Researcher: The target is a SnoaL-like domain-containing protein from leotiomyceta, possibly just one domain of it. Its site combines helices, strands and loops, with aromatic side chains beside accessible backbone groups.

The target sequence is: MVSADHIRAIFEPIARGDMASFWPHVEPDVDWTVKEFQQGTRPLSSTWAGPLHLVVQNIIVDGNQAAVELKAVDTTTKSGDPFPNEYTWVLGFNDNGKIATVRAYMDTDLVTRVIEKNS

The starting design, a 72-residue minibinder, is: SLEELRESLYRAFLRFRRSGKRLEHYEFYQKVMGSLQQFMLAENSPPPEEMMKVITSKAERYMKEIEEILAQ

A model of the two together, with the target as the first chain:
Amino acid sequence: MVSADHIRAIFEPIARGDMASFWPHVEPDVDWTVKEFQQGTRPLSSTWAGPLHLVVQNIIVDGNQAAVELKAVDTTTKSGDPFPNEYTWVLGFNDNGKIATVRAYMDTDLVTRVIEKNS
Amino acid sequence: SLEELRESLYRAFLRFRRSGKRLEHYEFYQKVMGSLQQFMLAENSPPPEEMMKVITSKAERYMKEIEEILAQ
């Protein structure tokens, strides 16, 4: 069983752009999927000017699973526009307390517009 | 390079998405999108070397699987 406090601690470094401190909490062979809604055409990574800052908005926990709502803050595109994207990552934790599955949902319309403008 | 590998995976993903085969392989299609997202996050803030090797190996494997599916 995982706690919201533990999950906040895992994600807190990402709020200041330090995803490097997040990765050790993730199994190297994590089962990571994205649930596409209808769009998404180009790599998003080519659009960010600097580190991605994700702030936890909400956490819902049930046993070893959690839904974490995230918002990108202080993150801009290479064209200089704000990137206030929102995500929900549904996490599955294993018996060692590490993230073994990720199902990622995001605002696909914003992602599509950012990719189109920065291509 | 990492950028070249990510672009190659993205181009394979586009061919897969445009094909009539993505719906019959939909769970794999979602994993390909997951690999792209994970790769983009890793480029932005790199993980330890061991995890980066797994991420790049996954991308290479998924590209090969896409090509096999498209050749059917």

How do they meet?

Modeller: The binder's second helix lies along the target strand carrying W32 and V34, while the following loop and third helix reach target W23 and P28. Structures and binding changes alike are computed rather than measured, reflecting how a prediction model rates each interface. Each variant is compared with its parent, the best design so far.

Researcher: What does M33A do in the binder's second helix?

Modeller: It outperforms the start in silico and becomes the parent. Methionine rests against target V34; alanine keeps that contact and also meets target F37. A small, helix-favoring side chain may let the helix settle more comfortably against this surface.

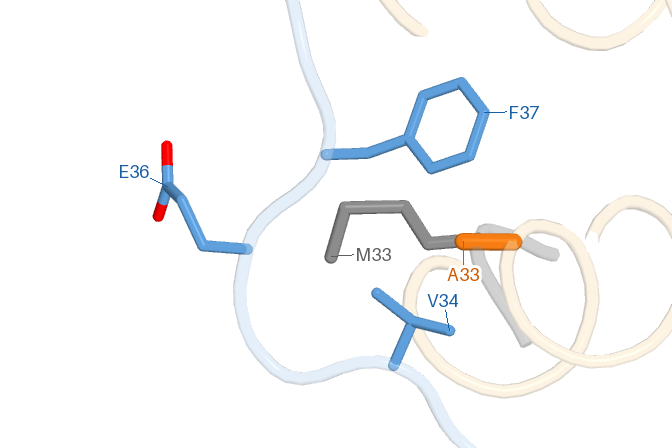
M33A beside target V34, E36 and F37, with the old side chain gray, the new one orange and target residues blue. Here and below, any dashes link polar atoms that lie close in one sampled model; only those that persist from model to model count as bonds in the text.

Researcher: And N44M, in the loop after that helix?

Modeller: Predicted binding is essentially unchanged, so N44 stays. Asparagine grazes target G50 and P51, whereas methionine leans on target W48 and L52. Elsewhere, binder R17 loses a hydrogen bond to the target Q38 backbone, and binder Q30 loses contact with target T33. The gains and losses may cancel.

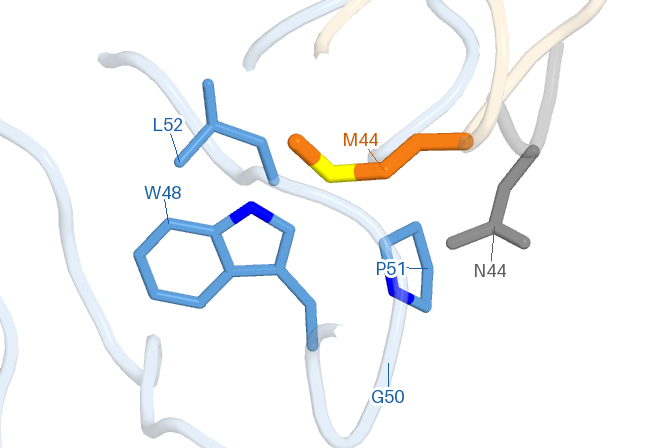
N44M with target W48, G50, P51 and L52.

Researcher: What about its loop neighbor, with S45I?

Modeller: That variant scores far below the parent and is dropped. Serine hydrogen-bonds to the backbone of target G17 and M19. Isoleucine lies against target D18, M19 and A20 and keeps the main-chain bond to target W23, but it has no hydroxyl. Nonpolar contact apparently cannot replace serine's bonds, even with binder R6 now touching target P43.

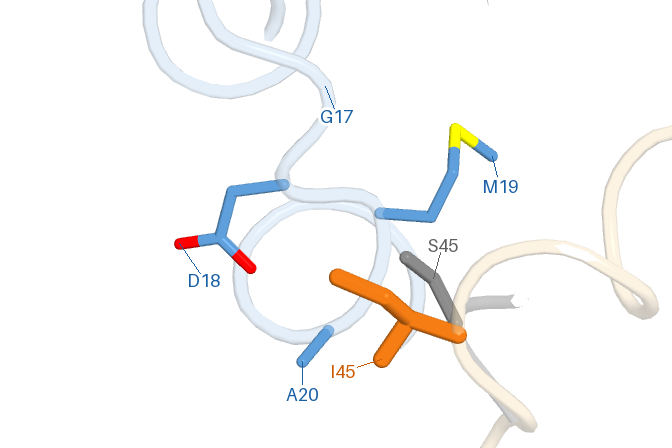
S45I with target G17, D18, M19 and A20.

Researcher: How does R6A fare in the first helix?

Modeller: Predicted binding is improved, and the swap is carried forward. Neither arginine nor alanine makes a lasting contact with the target here. Binder P48 gains contact with target W23, but that is far from the swap, and the contacts do not clearly explain the result.

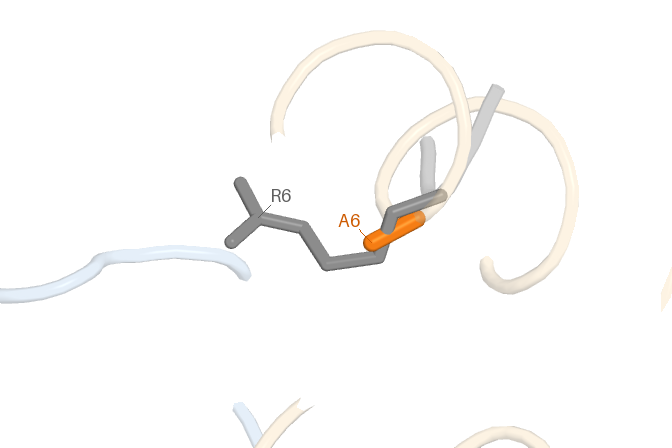
R6A, with no target residue close enough to be drawn.

Researcher: What happens with Y26L, early in the second helix?

Modeller: The modelled interface improves, so L26 joins A6 and A33 in the parent. Tyrosine only brushes target E36, while leucine settles against target F37. An aliphatic side chain on that aromatic ring plausibly makes a better hydrophobic fit, although binder R17 loses its contact and hydrogen bond with target Q38.

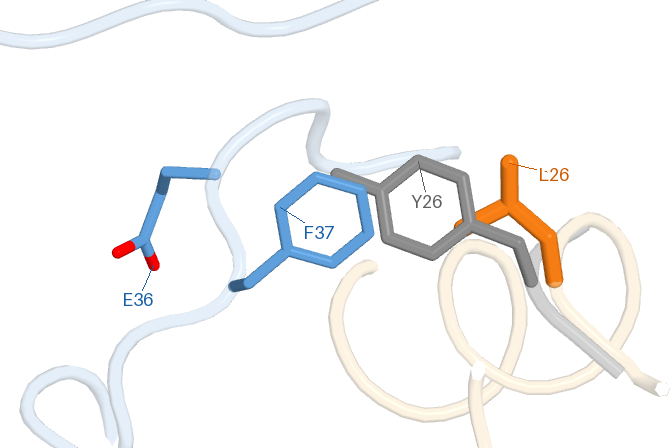
Y26L with target E36 and F37.

Researcher: And G34M, midway along the same helix?

Modeller: It underperforms badly in silico, and glycine stays. G34 sits in light contact with target W32, T33 and V34. With methionine, the binder cannot be placed reliably, so there are no new contacts to interpret. The helix probably passes too close to the strand to accommodate a long side chain.

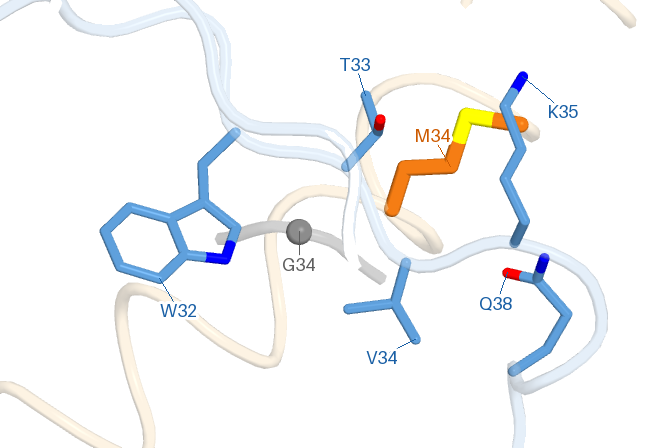
G34M with target W32, T33, V34, K35 and Q38.

Researcher: What does Q30W do, one turn earlier?

Modeller: It scores below the parent and is not kept. Glutamine contacts target V34 and K35, with a backbone-to-backbone hydrogen bond to the former and a hydrogen bond to the latter. Tryptophan keeps the backbone pairing and adds contact with target T33, but loses the K35 bond, which may be the cost. Binder M40 also gains target L44, while binder R17 leaves target Q39.

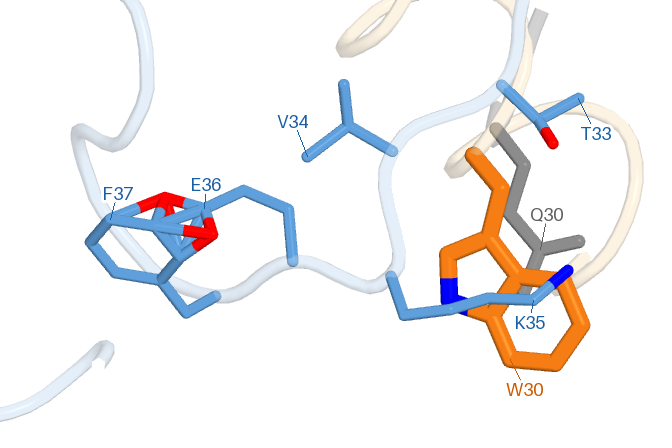
Q30W with target T33, V34, K35, E36 and F37.

Researcher: How about V54N in the third helix?

Modeller: Predicted binding is sharply reduced, so valine remains. It nestles against target P28 and D29. Asparagine still touches D29 and hydrogen-bonds to the P28 backbone, but the binder shifts. Some contacts appear elsewhere, while binder A33 leaves target V34 and binder Q37 loses its bond to target W32. A nonpolar fit against the proline seems to help hold the whole binder in register.

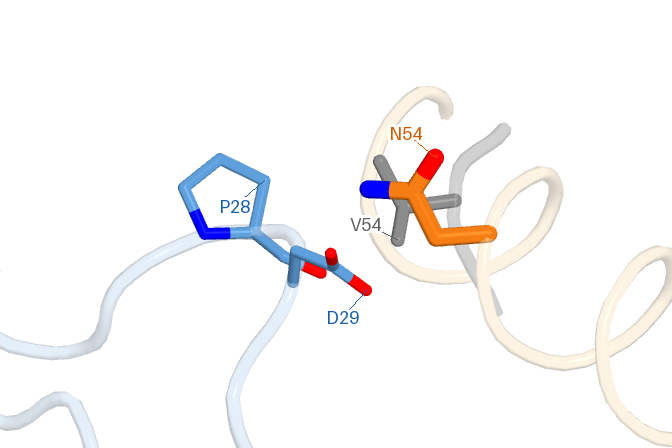
V54N with target P28 and D29.

Researcher: And A42I, near the end of the second helix?

Modeller: This variant underperforms the parent in silico and is set aside. Both alanine and isoleucine touch target W23, but with isoleucine, binder P48 loses its contact with that residue. The larger, branched side chain may disturb how the adjoining loop closes around the tryptophan.

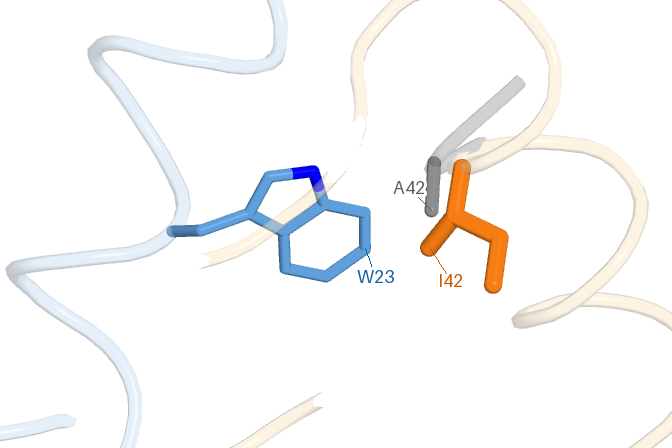
A42I with target W23.

Researcher: Returning to binder position 33, what does A33W give?

Modeller: The modelled interface deteriorates greatly, and alanine is retained. Its contact with target V34 is lost, and tryptophan only skims target E36, Q38 and T41. The salt bridge from binder E7 to target R42 also disappears. With alanine ahead of both methionine and tryptophan, space here appears limited.

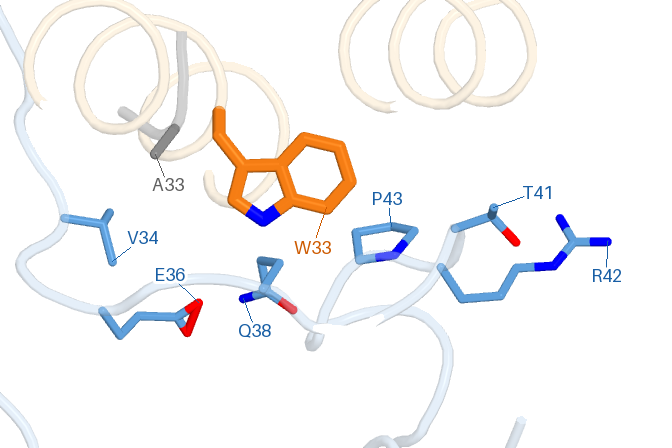
A33W with target V34, E36, Q38, T41, R42 and P43.

Researcher: What about R17P in the first helix?

Modeller: It scores level with the parent, which keeps R17. Arginine hydrogen-bonds to the target F37 backbone and lies against target Q39, while proline has no persistent partner. Those contacts seem to contribute little, and even proline's tendency to disrupt helices brings no evident penalty.

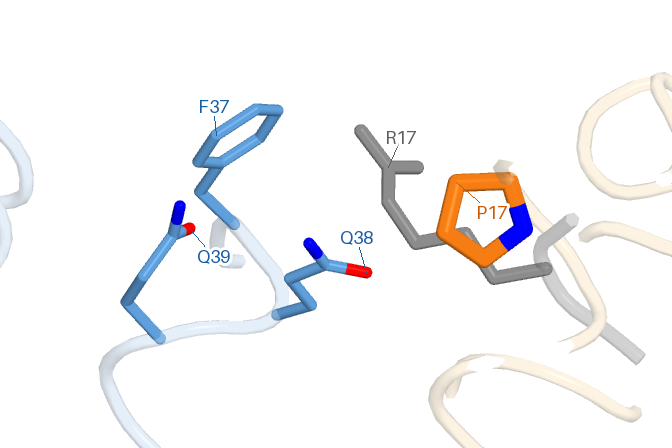
R17P with target F37, Q38 and Q39.

Researcher: How does Q37V fare in the second helix?

Modeller: Predicted binding is reduced, so glutamine stays. It hydrogen-bonds to target W32 and rests on target V34. Valine touches both, but its short, nonpolar side chain cannot make the bond. That loss is a likely cause, perhaps together with valine's weaker preference for helices.

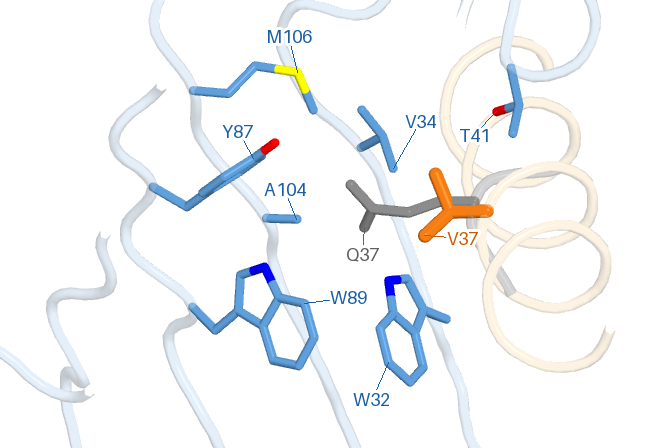
Q37V with target W32, V34, T41, Y87, W89, A104 and M106.

Researcher: And R17G, back in the first helix?

Modeller: The modelled interface holds about steady, and the parent stands. Glycine gives up arginine's bond to the target F37 backbone and scarcely reaches target Q39. Meanwhile, binder R22 forms a salt bridge with target E36, binder Y29 hydrogen-bonds to target Q39, and binder A33 meets target F37. These may compensate, though the proline result suggests arginine is simply dispensable.

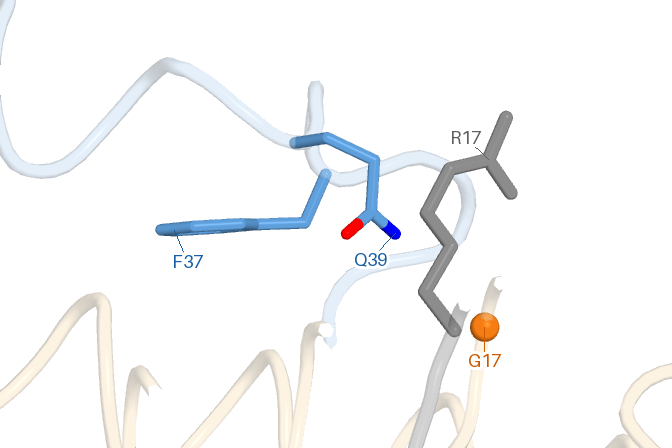
R17G with target F37 and Q39.

Researcher: What does L41K do, late in the second helix?

Modeller: It scores far below the parent and is discarded. Leucine sits among target M19, W23, W32 and W89, a strongly hydrophobic cluster. The lysine variant has no dependable predicted placement. Burying a charge among those side chains would probably be costly, because lysine must shed its surrounding water.

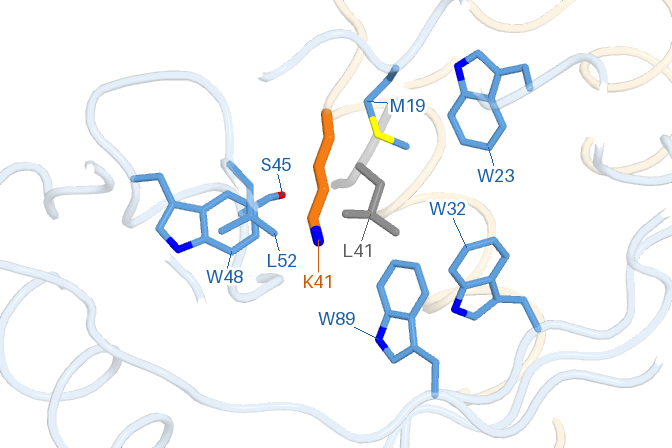
L41K with target M19, W23, W32, S45, W48, L52 and W89.

Researcher: And the opposite charge, L41E?

Modeller: Predicted binding is greatly reduced here too, and leucine stays. Glutamate leaves leucine's partners for target S45 and W48, and the binder moves. Binder F39 gains target W23, but losses include binder Y10 against target P43 and binder Q30's packing against target V34. Since either charge fares poorly, the cluster appears to need a hydrophobic occupant.

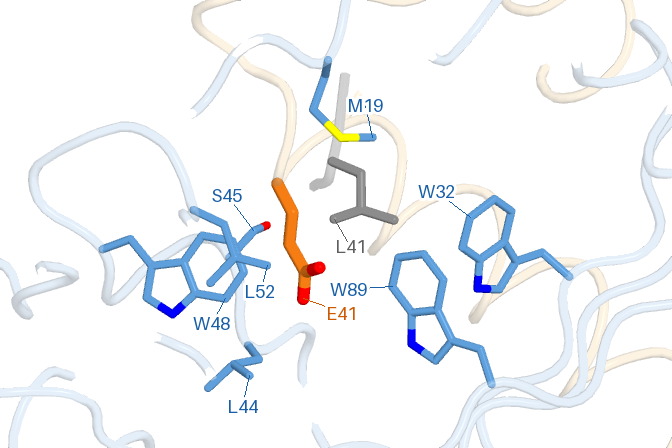
L41E with target M19, W32, L44, S45, W48, L52 and W89.

Researcher: What happens with Q30V in the second helix?

Modeller: It underperforms by a wide margin in silico, so Q30 is kept. Valine contacts target T33, F37 and Q38, losing both the backbone pairing with target V34 and the bond to target K35. Tryptophan preserves the pairing and suffers less, which suggests that both bonds matter. Valine's branching near the backbone may hinder the close approach.

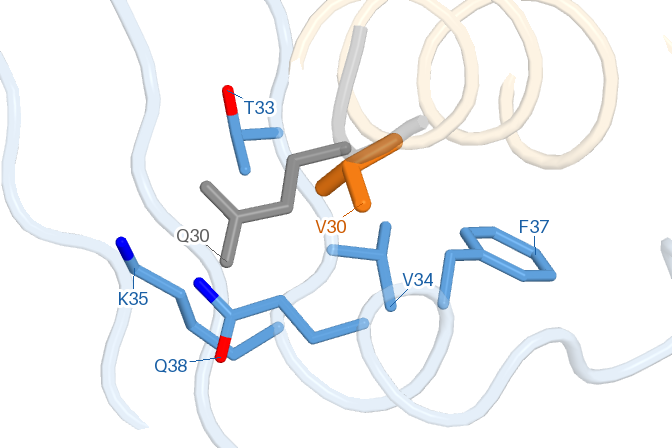
Q30V with target T33, V34, K35, F37 and Q38.

Researcher: Which design is best overall?

Modeller: The one combining M33A, R6A and Y26L. It scores far above the start, and its interface is predicted with confidence.

Its sequence is: SLEELAESLYRAFLRFRRSGKRLEHLEFYQKVAGSLQQFMLAENSPPPEEMMKVITSKAERYMKEIEEILAQ

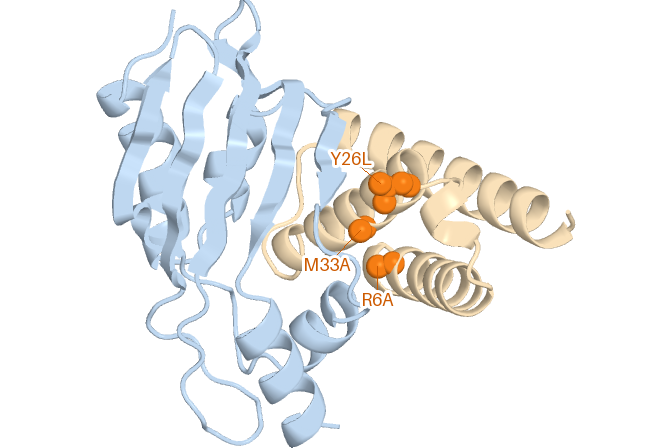
The whole final complex, with the target pale blue, the binder pale orange and the side chains changed by R6A, Y26L and M33A as orange spheres.

Researcher: So what does this target want from a binder?

Modeller: The predictions favor nonpolar side chains at binder L41, within the cluster of target M19, W23, W32 and W89, at binder V54 against target P28, and at binder L26 against target F37. Around these, they favor well-placed hydrogen bonds: binder Q30 to target V34 and K35, binder Q37 to target W32, and binder S45 to the backbone of target G17 and M19.

Where the second helix runs close to the target, the predictions prefer small residues, namely binder A33, G34 and A42. Alanine is also favored over arginine at binder position 6, for no clear structural reason, while positions 17 and 44 tolerate the swaps tried. The binder changes they disfavor are charge at 41, a polar asparagine at 54, bulk at 33, 34 or 42, and hydrophobic replacements for the hydrogen-bonding residues at 30, 37 and 45.